We start with a 92-residue minibinder that lays two helices against a largely helical patch of its target, a DUF2240 family protein from Thermoplasmata.

Target sequence: MNELKTLVAFVFQRSGKEKMKEKDFYMLLSFELGWLTPGEGLKVIEKAIEENLMERENGELRPTFDHKSEEIPLGFTFNREMLGEMEGDLFTRICAKIVNDGGTGEKKVRGEIQRMAERLHVYPEVAALVVARKNNIDIGEFMDEAKRFVEES

Starting design: SEEDEEDDIAVFMKAYKEYRRKLKDLLDMLEEEEEEEEEEEEEEEESSSSSESFEELLEEAENFFESFRNRMFKRAKKSSSKVAAIMAYLFQ

Modelled complex:
């Protein structure tokens, strides 16, 4: 959540505006910065509103907090993995871990997971853990949840 | 008949429980990445043997689940649409 608040502050600090159109917000994240797709940018907007970091009024967005005083870390970026962590499902969090720790693009990671799931005939969440392990990424934090997921599915 | 359908469902539910147990076994093996280096000396030659062992683990899992899936699919083809749908959900 700190990353989402930082992202909102970054966008408004960069624009110098107290509010902006939704289109300008998600197009900045996608076309100008190249961090997300336009659709992912829309997800960021909805999540920020859900978390009460922004308000929507007549298609315009405004931050709910003192964005001007928020400190933006040097080299701050926001990516699909961070967005997936905020969504909270097991698959998305494992995928984000692989991308973040492995330094590999999300498209390649998702493709590798899909191929592994097809090879082993297992749930995508299990395949993601196999891929993580294959790439020497620590998966211990997910194991209890994954076992519960498999038992409950 | 409804009784035959219930028998088939019971068989497939038991198989589904077995499938999940094997998935948990796979997760346990992944977790057992072996902290065997308490006094592990990296002497010899093969530091990559764990990579080959991991691939063997994957091949064994692949063989088991493919065989399991094929057996369940064959049985689902002989079953009512309701029972077949349960099996399709499990493996599709």
């Amino acid at each position: 959540m700190n990353e989402l608040k930082t992202l909102v502050a970054f966008v408004f600090q960069r624009s110098g505006k107290e509010k902006m159109k939704e289109k300008d917000f998600y197009m900045l994240l996608s076309f100008e910065l190249g961090w997300l797709t336009p659709g992912e940018g829309l997800k960021v907007i909805e999540k920020a509103i859900e978390e009460n970091l922004m308000e929507r009024e007549n298609g315009e967005l405004r931050p709910t907090f003192d964005h001007k005083s928020e400190e933006i870390p040097l080299g701050f970026t926001f990516n699909r993995e961070m967005l997936g962590e905020m969504e909270g499902d097991l698959f998305t969090r494992i995928c984000a871990k692989i991308v973040n720790d492995g330094g590999t693009g999300e498209k390649k990671v998702r493709g590798e997971i899909q191929r592994m799931a097809e090879r082993l005939h297992v749930y995508p969440e299990v395949a993601a853990l196999v891929v993580a392990r294959k790439n020497n990424i620590d998966i211990g934090e997910f194991m209890d949840e994954a076992k519960r997921f498999v038992e409950e599915s | 008949s409804e009784e035959d359908e219930e028998d088939d469902i019971a068989v497939f539910m038991k198989a589904y429980k077995e499938y999940r147990r094997k998935l948990k076994d796979l997760l346990d093996m992944l977790e057992e990445e072996e902290e065997e280096e308490e006094e592990e000396e990296e002497e010899e030659e093969e530091s990559s043997s764990s990579s080959e062992s991991f691939e063997e683990l994957l091949e064994e899992a692949e063989n088991f689940f493919e065989s399991f899936r094929n057996r369940m699919f064959k049985r689902a083809k002989k079953s009512s649409s309701k029972v077949a749908a349960i099996m399709a959900y499990l493996f599709q």

Every structure and every effect on binding described here is computed, not measured. All edits are in the binder, and any residue numbered above 92 belongs to the target.

The binder's first helix makes most of the contacts. Y16, Y19 and R20 form hydrogen bonds near the target's Y123 and C-terminus. L23, L27 and L30 lie along a hydrophobic stretch that includes V122, L129, M143 and V150, while D28 and E31 pair with K147. From the second helix, F54, L58 and F65 add packing, and E55 and E62 pair with R119.

Trial 1 is L23Q, and it is predicted to bind better. The leucine rests against the target's V122, Y123 and V150. Glutamine keeps V122 and Y123, trades V150 for V126, and hydrogen-bonds to the backbone of Y123. That bond probably explains the gain, since an amide can satisfy a backbone group that leucine can only cover. This design becomes the baseline, our running best.

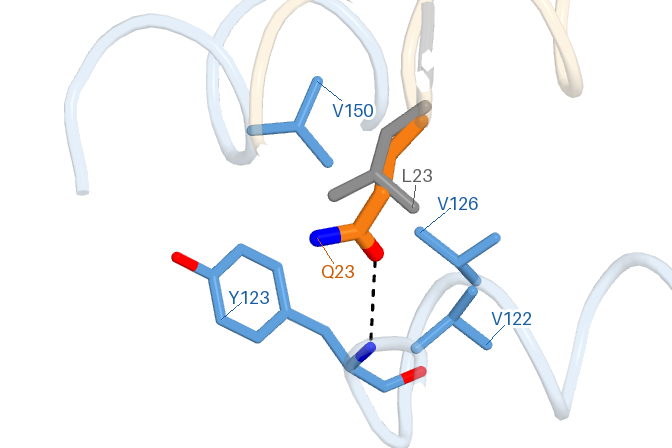
L23Q, with the old side chain in gray, the new one in orange, and the target's V122, Y123, V126 and V150 in blue. In every panel, a dashed line is a polar contact in that particular model; the text goes by what most predictions agree on, which may be fewer bonds.

Trial 2 combines Y19H, L27M and D28E, and is predicted to bind far worse. The edits disturb Y19's hydrogen bond to the H121 backbone, L27's hydrophobic seat and D28's salt bridge to K147. The variant has no reliable docked position, so we cannot tell which matters most.

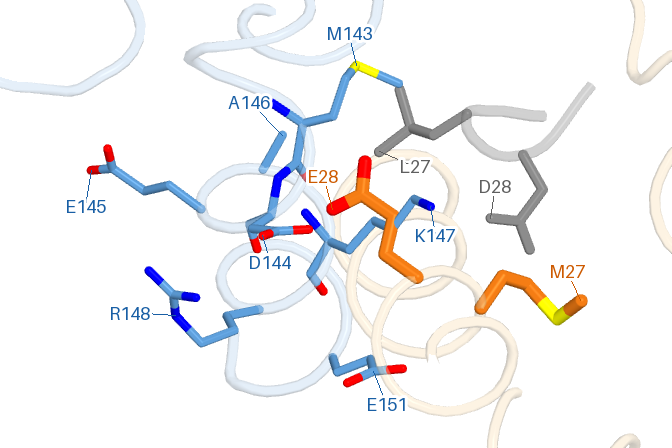
L27M and D28E, laid onto the baseline pose near the target's M143, A146 and K147.

With F54L, trial 3 is predicted to bind about as well as the baseline. Leucine leans on the target's R133 and K134 just as phenylalanine does, so their long aliphatic stems apparently need no aromatic partner. F54 stays.

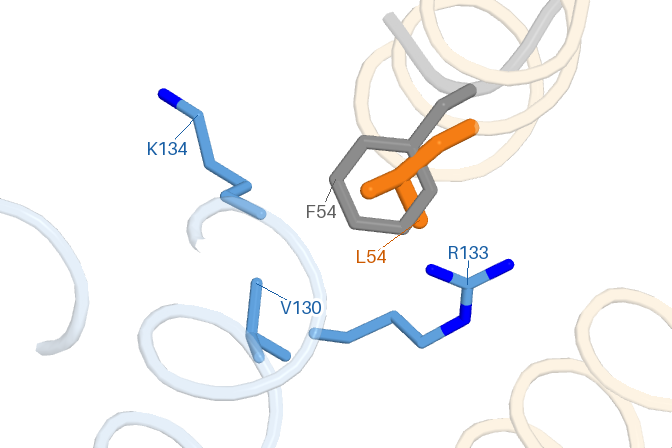
F54L beside the target's V130, R133 and K134.

Y16F, L27Y and E37W make up trial 4, which is predicted to bind far worse. Its placement on the target is uncertain. The edits remove Y16's hydroxyl, end E37's salt bridge to R133 and put a bulky ring in L27's seat, and any of these could contribute.

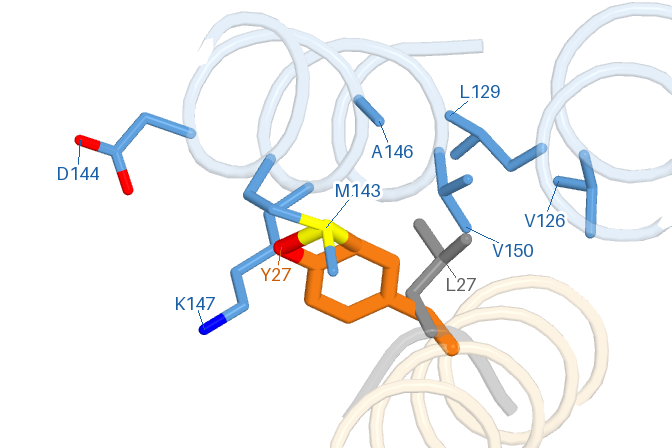
L27Y among the target's V126, L129, M143 and A146.

Trial 5, with Y16V, Q23L and E37A, is predicted to bind worse. Valine falls short of Y123, and alanine cannot pair with R133. Leucine at 23 regains V150 but gives up the backbone hydrogen bond, which fits trial 1, though the edits cannot be separated here.

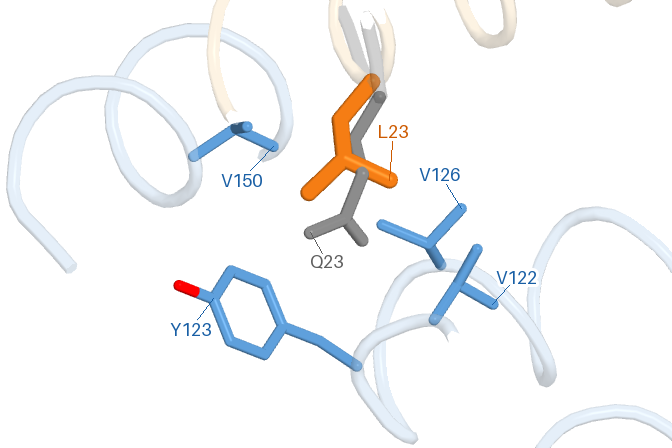
Q23L with the target's V122, Y123, V126 and V150.

In trial 6, L26H, E31L and E37Q give a design predicted to bind far worse. No dependable complex emerges. Two acids that paired with K147 and R133 are gone, and a polar ring replaces a leucine that only grazes the target but may support the binder's fold.

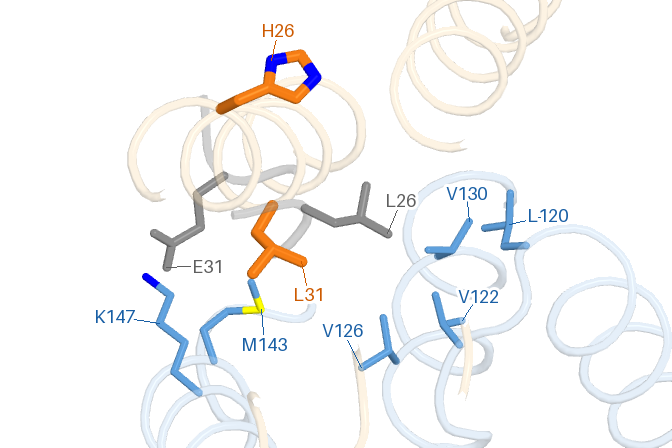
E31L and L26H, laid onto the baseline pose near the target's V122, V126, M143 and K147.

Trial 7 brings L27W, E34Q and E62D, and it too is predicted to bind far worse. Tryptophan may overfill the space by M143 and A146, and aspartate may struggle to reach R119. Without a trustworthy pose, both remain guesses, as does any benefit from removing E34's charge near D138.

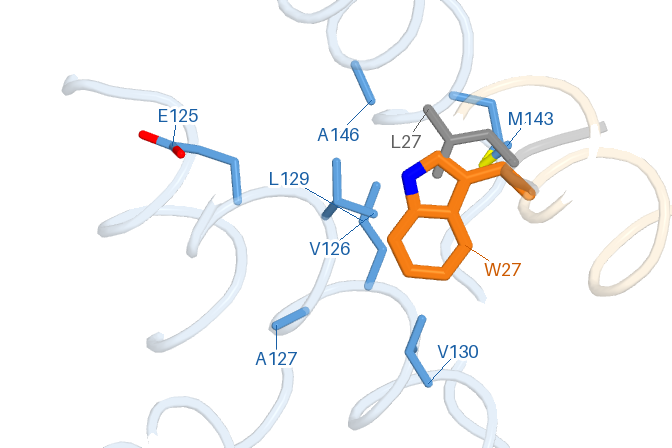
L27W among the target's V126, L129, M143 and A146.

For trial 8 the edits are L26K, E31R and E66L, and the design is predicted to bind far worse. Its docking is unresolved. Plausibly, arginine turns the attraction to K147 into repulsion, while lysine brings charge to the edge of a hydrophobic patch. E66 had only brushed H121.

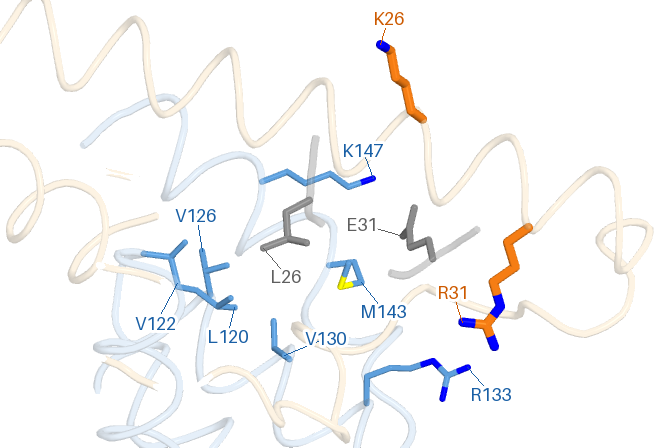
L26K and E31R, laid onto the baseline pose near the target's V126, V130, M143 and K147.

K24Q, E31F and L58R, in trial 9, are predicted to make the design bind far worse. Glutamine finds the K147 backbone. Phenylalanine spreads over L129, I139, M143 and A146, but the salt bridge from 31 disappears and L27 loses L129 and M143. Arginine at 58 leaves V130 and sits near the like-charged R119. The new packing evidently does not cover the losses.

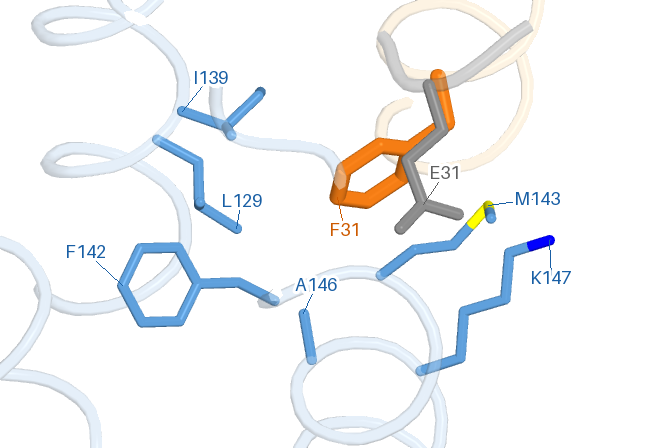
E31F by the target's L129, I139, M143 and K147, with the old binder laid onto the new pose.

Trial 10 tests R20K, Q23I and F65W, and is predicted to bind far worse. Lysine keeps the backbone hydrogen bonds at the target's C-terminus. Isoleucine, however, cannot bond to the Y123 backbone, and tryptophan shifts from V122 to H121. These last two edits look the likelier causes.

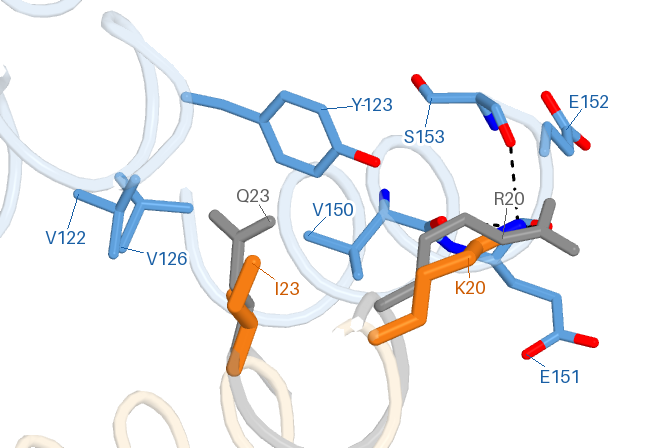
R20K and Q23I near the target's Y123, V150, E151 and S153.

Trial 11 makes K24R, E37Q and F65E, and is predicted to bind far worse. Arginine pairs with E151 but also crowds the positive K147. Glutamine reduces the R133 salt bridge to a hydrogen bond, and glutamate at 65 abandons V122, a nonpolar partner poorly suited to an acid.

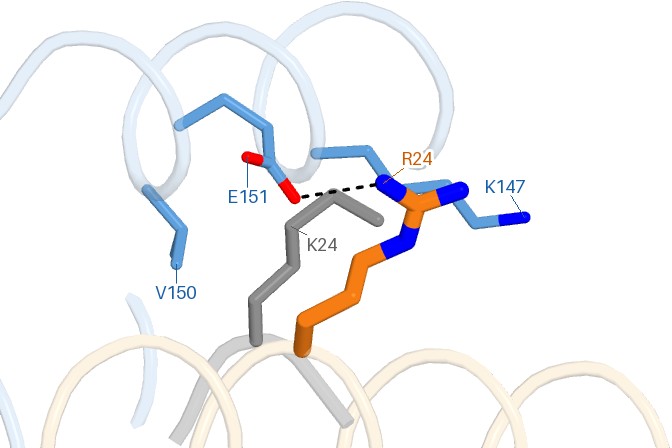
K24R by the target's K147, V150 and E151, with the old binder laid onto the new pose.

Y19R, R20T and F54M come together in trial 12, predicted to bind far worse. The binder finds no convincing placement. Because position 54 tolerates leucine, suspicion leans toward 19 and 20, whose long side chains reached the target's backbone at H121, E151 and S153.

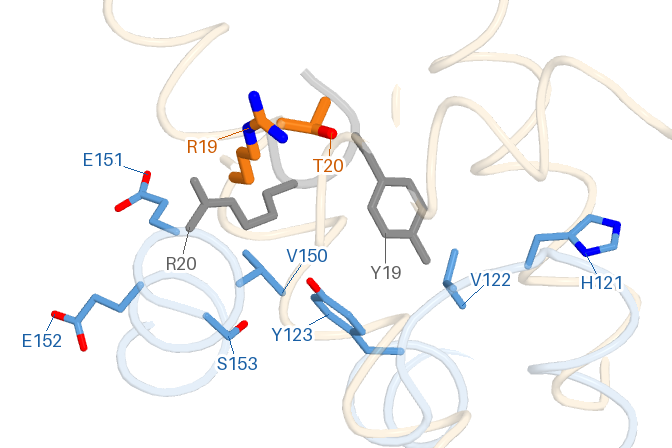
R20T and Y19R, laid onto the baseline pose near the target's H121, Y123, E151 and S153.

Trial 13 is F54R alone, and it is predicted to bind worse. Arginine still touches K134, but now sets its charge beside R133 instead of packing there. Read with trial 3, this suggests the site accepts different hydrophobic shapes but repels a cation.

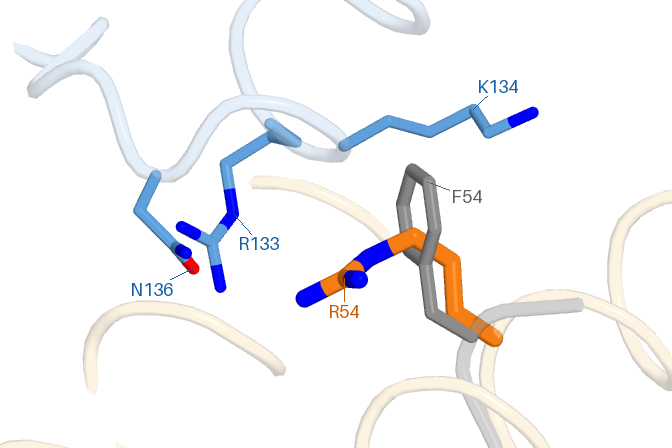
F54R by the target's R133, K134 and N136, with the old binder laid onto the new pose.

Trial 14 combines R20K, E34N and E66T, and is predicted to bind better. Lysine preserves arginine's contacts, and threonine stays peripheral. The clearest change is at 34, where glutamate sat near the like-charged D138. Asparagine hydrogen-bonds to D138, R133 and the I139 backbone, making it the likeliest contributor, though it is not tested alone. Elsewhere, K24 forms a salt bridge with E151, and E33 with R133. All three edits enter the baseline.

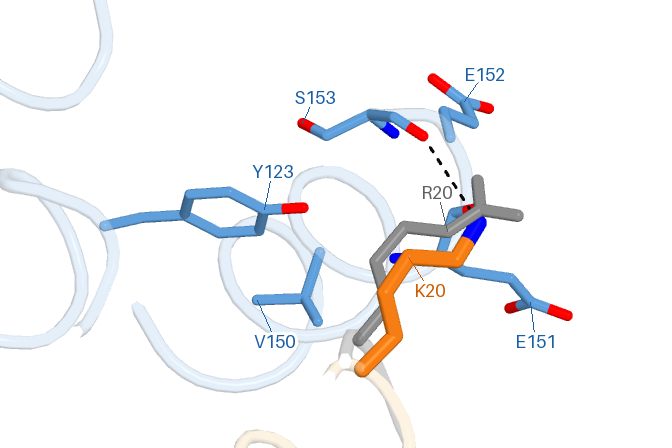
R20K beside the target's V150, E151 and S153.

With D28E, E31D and F54S, trial 15 is predicted to bind worse. Both acids keep their charge yet lose their salt bridges to K147, so reach seems to matter. Serine drops the packing against R133 and K134, and N34's bonds to R133 and D138 also go.

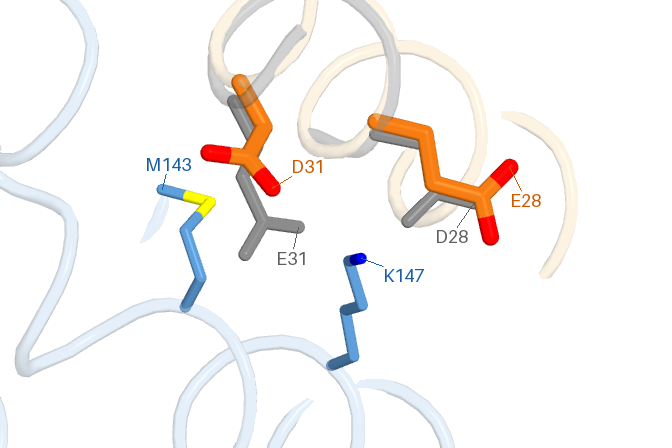
E31D and D28E by the target's M143 and K147, with the old binder laid onto the new pose.

The single edit L58W, trial 16, is predicted to bind far worse. Tryptophan keeps V130 and adds M116 and L120, but E55 loses its salt bridge to R119 and E62 stops packing against it. The large ring probably disturbs its neighbors' fit, at a cost the extra contacts do not repay.

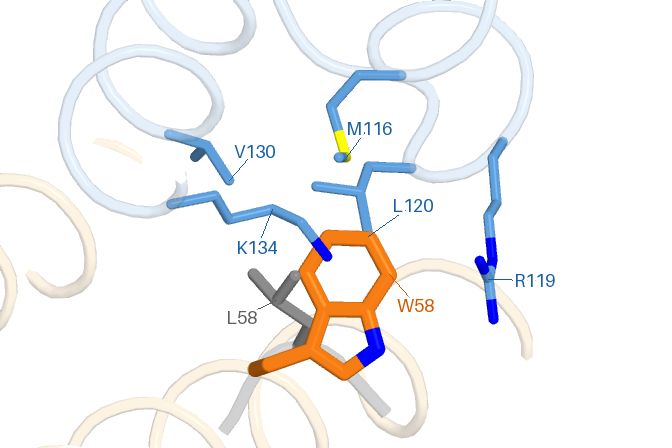
L58W among the target's M116, R119, L120 and V130.

Trial 17 carries E31D, E55N and E62L, and is predicted to bind far worse. This time aspartate holds on to K147. Asparagine at 55 drifts out of contact, and leucine at 62 touches R119 and L120 without offering a charge. Losing the salt bridges to R119 is the probable cost, along with N34's hold on R133.

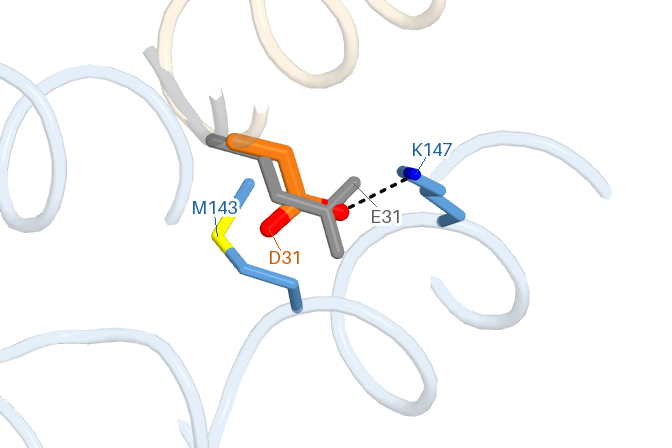
E31D beside the target's M143 and K147.

Trial 18, with E37A, E38K and A84R, is predicted to bind better. E38 faced the like-charged D138, and lysine turns that repulsion into a salt bridge, the most plausible source of the gain. E37 only skims R133 in this baseline, so alanine gives up little, and position 84 makes no lasting target contact before or after. All three edits are kept.

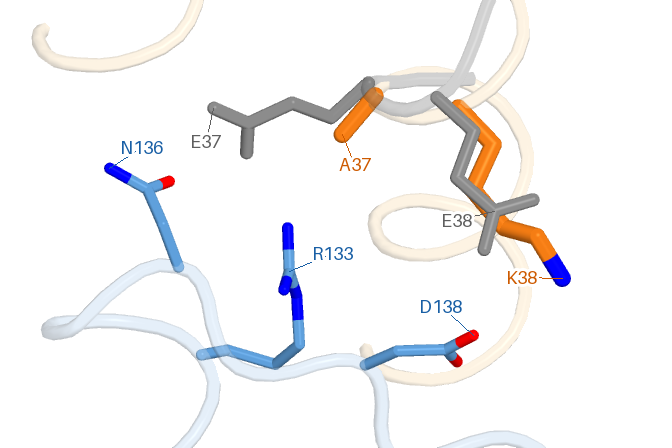
E38K and E37A near the target's R133, N136 and D138.

That design is the best overall. It carries R20K, L23Q, E34N, E37A, E38K, E66T and A84R, has a confidently modelled interface, and is predicted to bind far better than the start.

Final design: SEEDEEDDIAVFMKAYKEYKRKQKDLLDMLEEENEEAKEEEEEEEESSSSSESFEELLEEAENFFTSFRNRMFKRAKKSSSKVRAIMAYLFQ

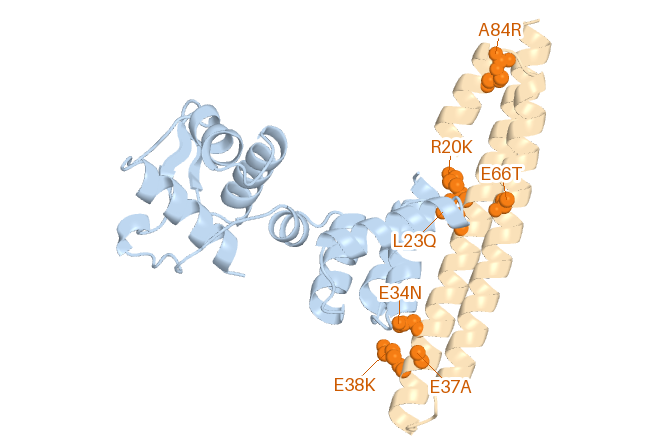
The final complex, with the target in pale blue, the binder in pale orange, and side chains that differ from the start as orange spheres.

So what does this target want? The predictions favor a hydrophobic center of modest side chains, with leucines at binder positions 27, 30 and 58, flanked by phenylalanine at 65 and phenylalanine or leucine at 54. They favor polar groups that reach the target's backbone: glutamine at 23, the clearest isolated gain, along with tyrosine at 19, lysine or arginine at 20 and asparagine at 34. Tyrosine at 16 adds a hydrogen bond to Y123.

Around that center, the predictions favor matched charges: acids at 28 and 31 for K147, at 55 and 62 for R119 and at 33 for R133, and lysines at 24 and 38 for E151 and D138. They count against tryptophan at 58 and arginine at 54. On the weaker evidence of combined edits, they also discourage large rings at 27, acids facing D138, and trading salt bridges for extra hydrophobic contact.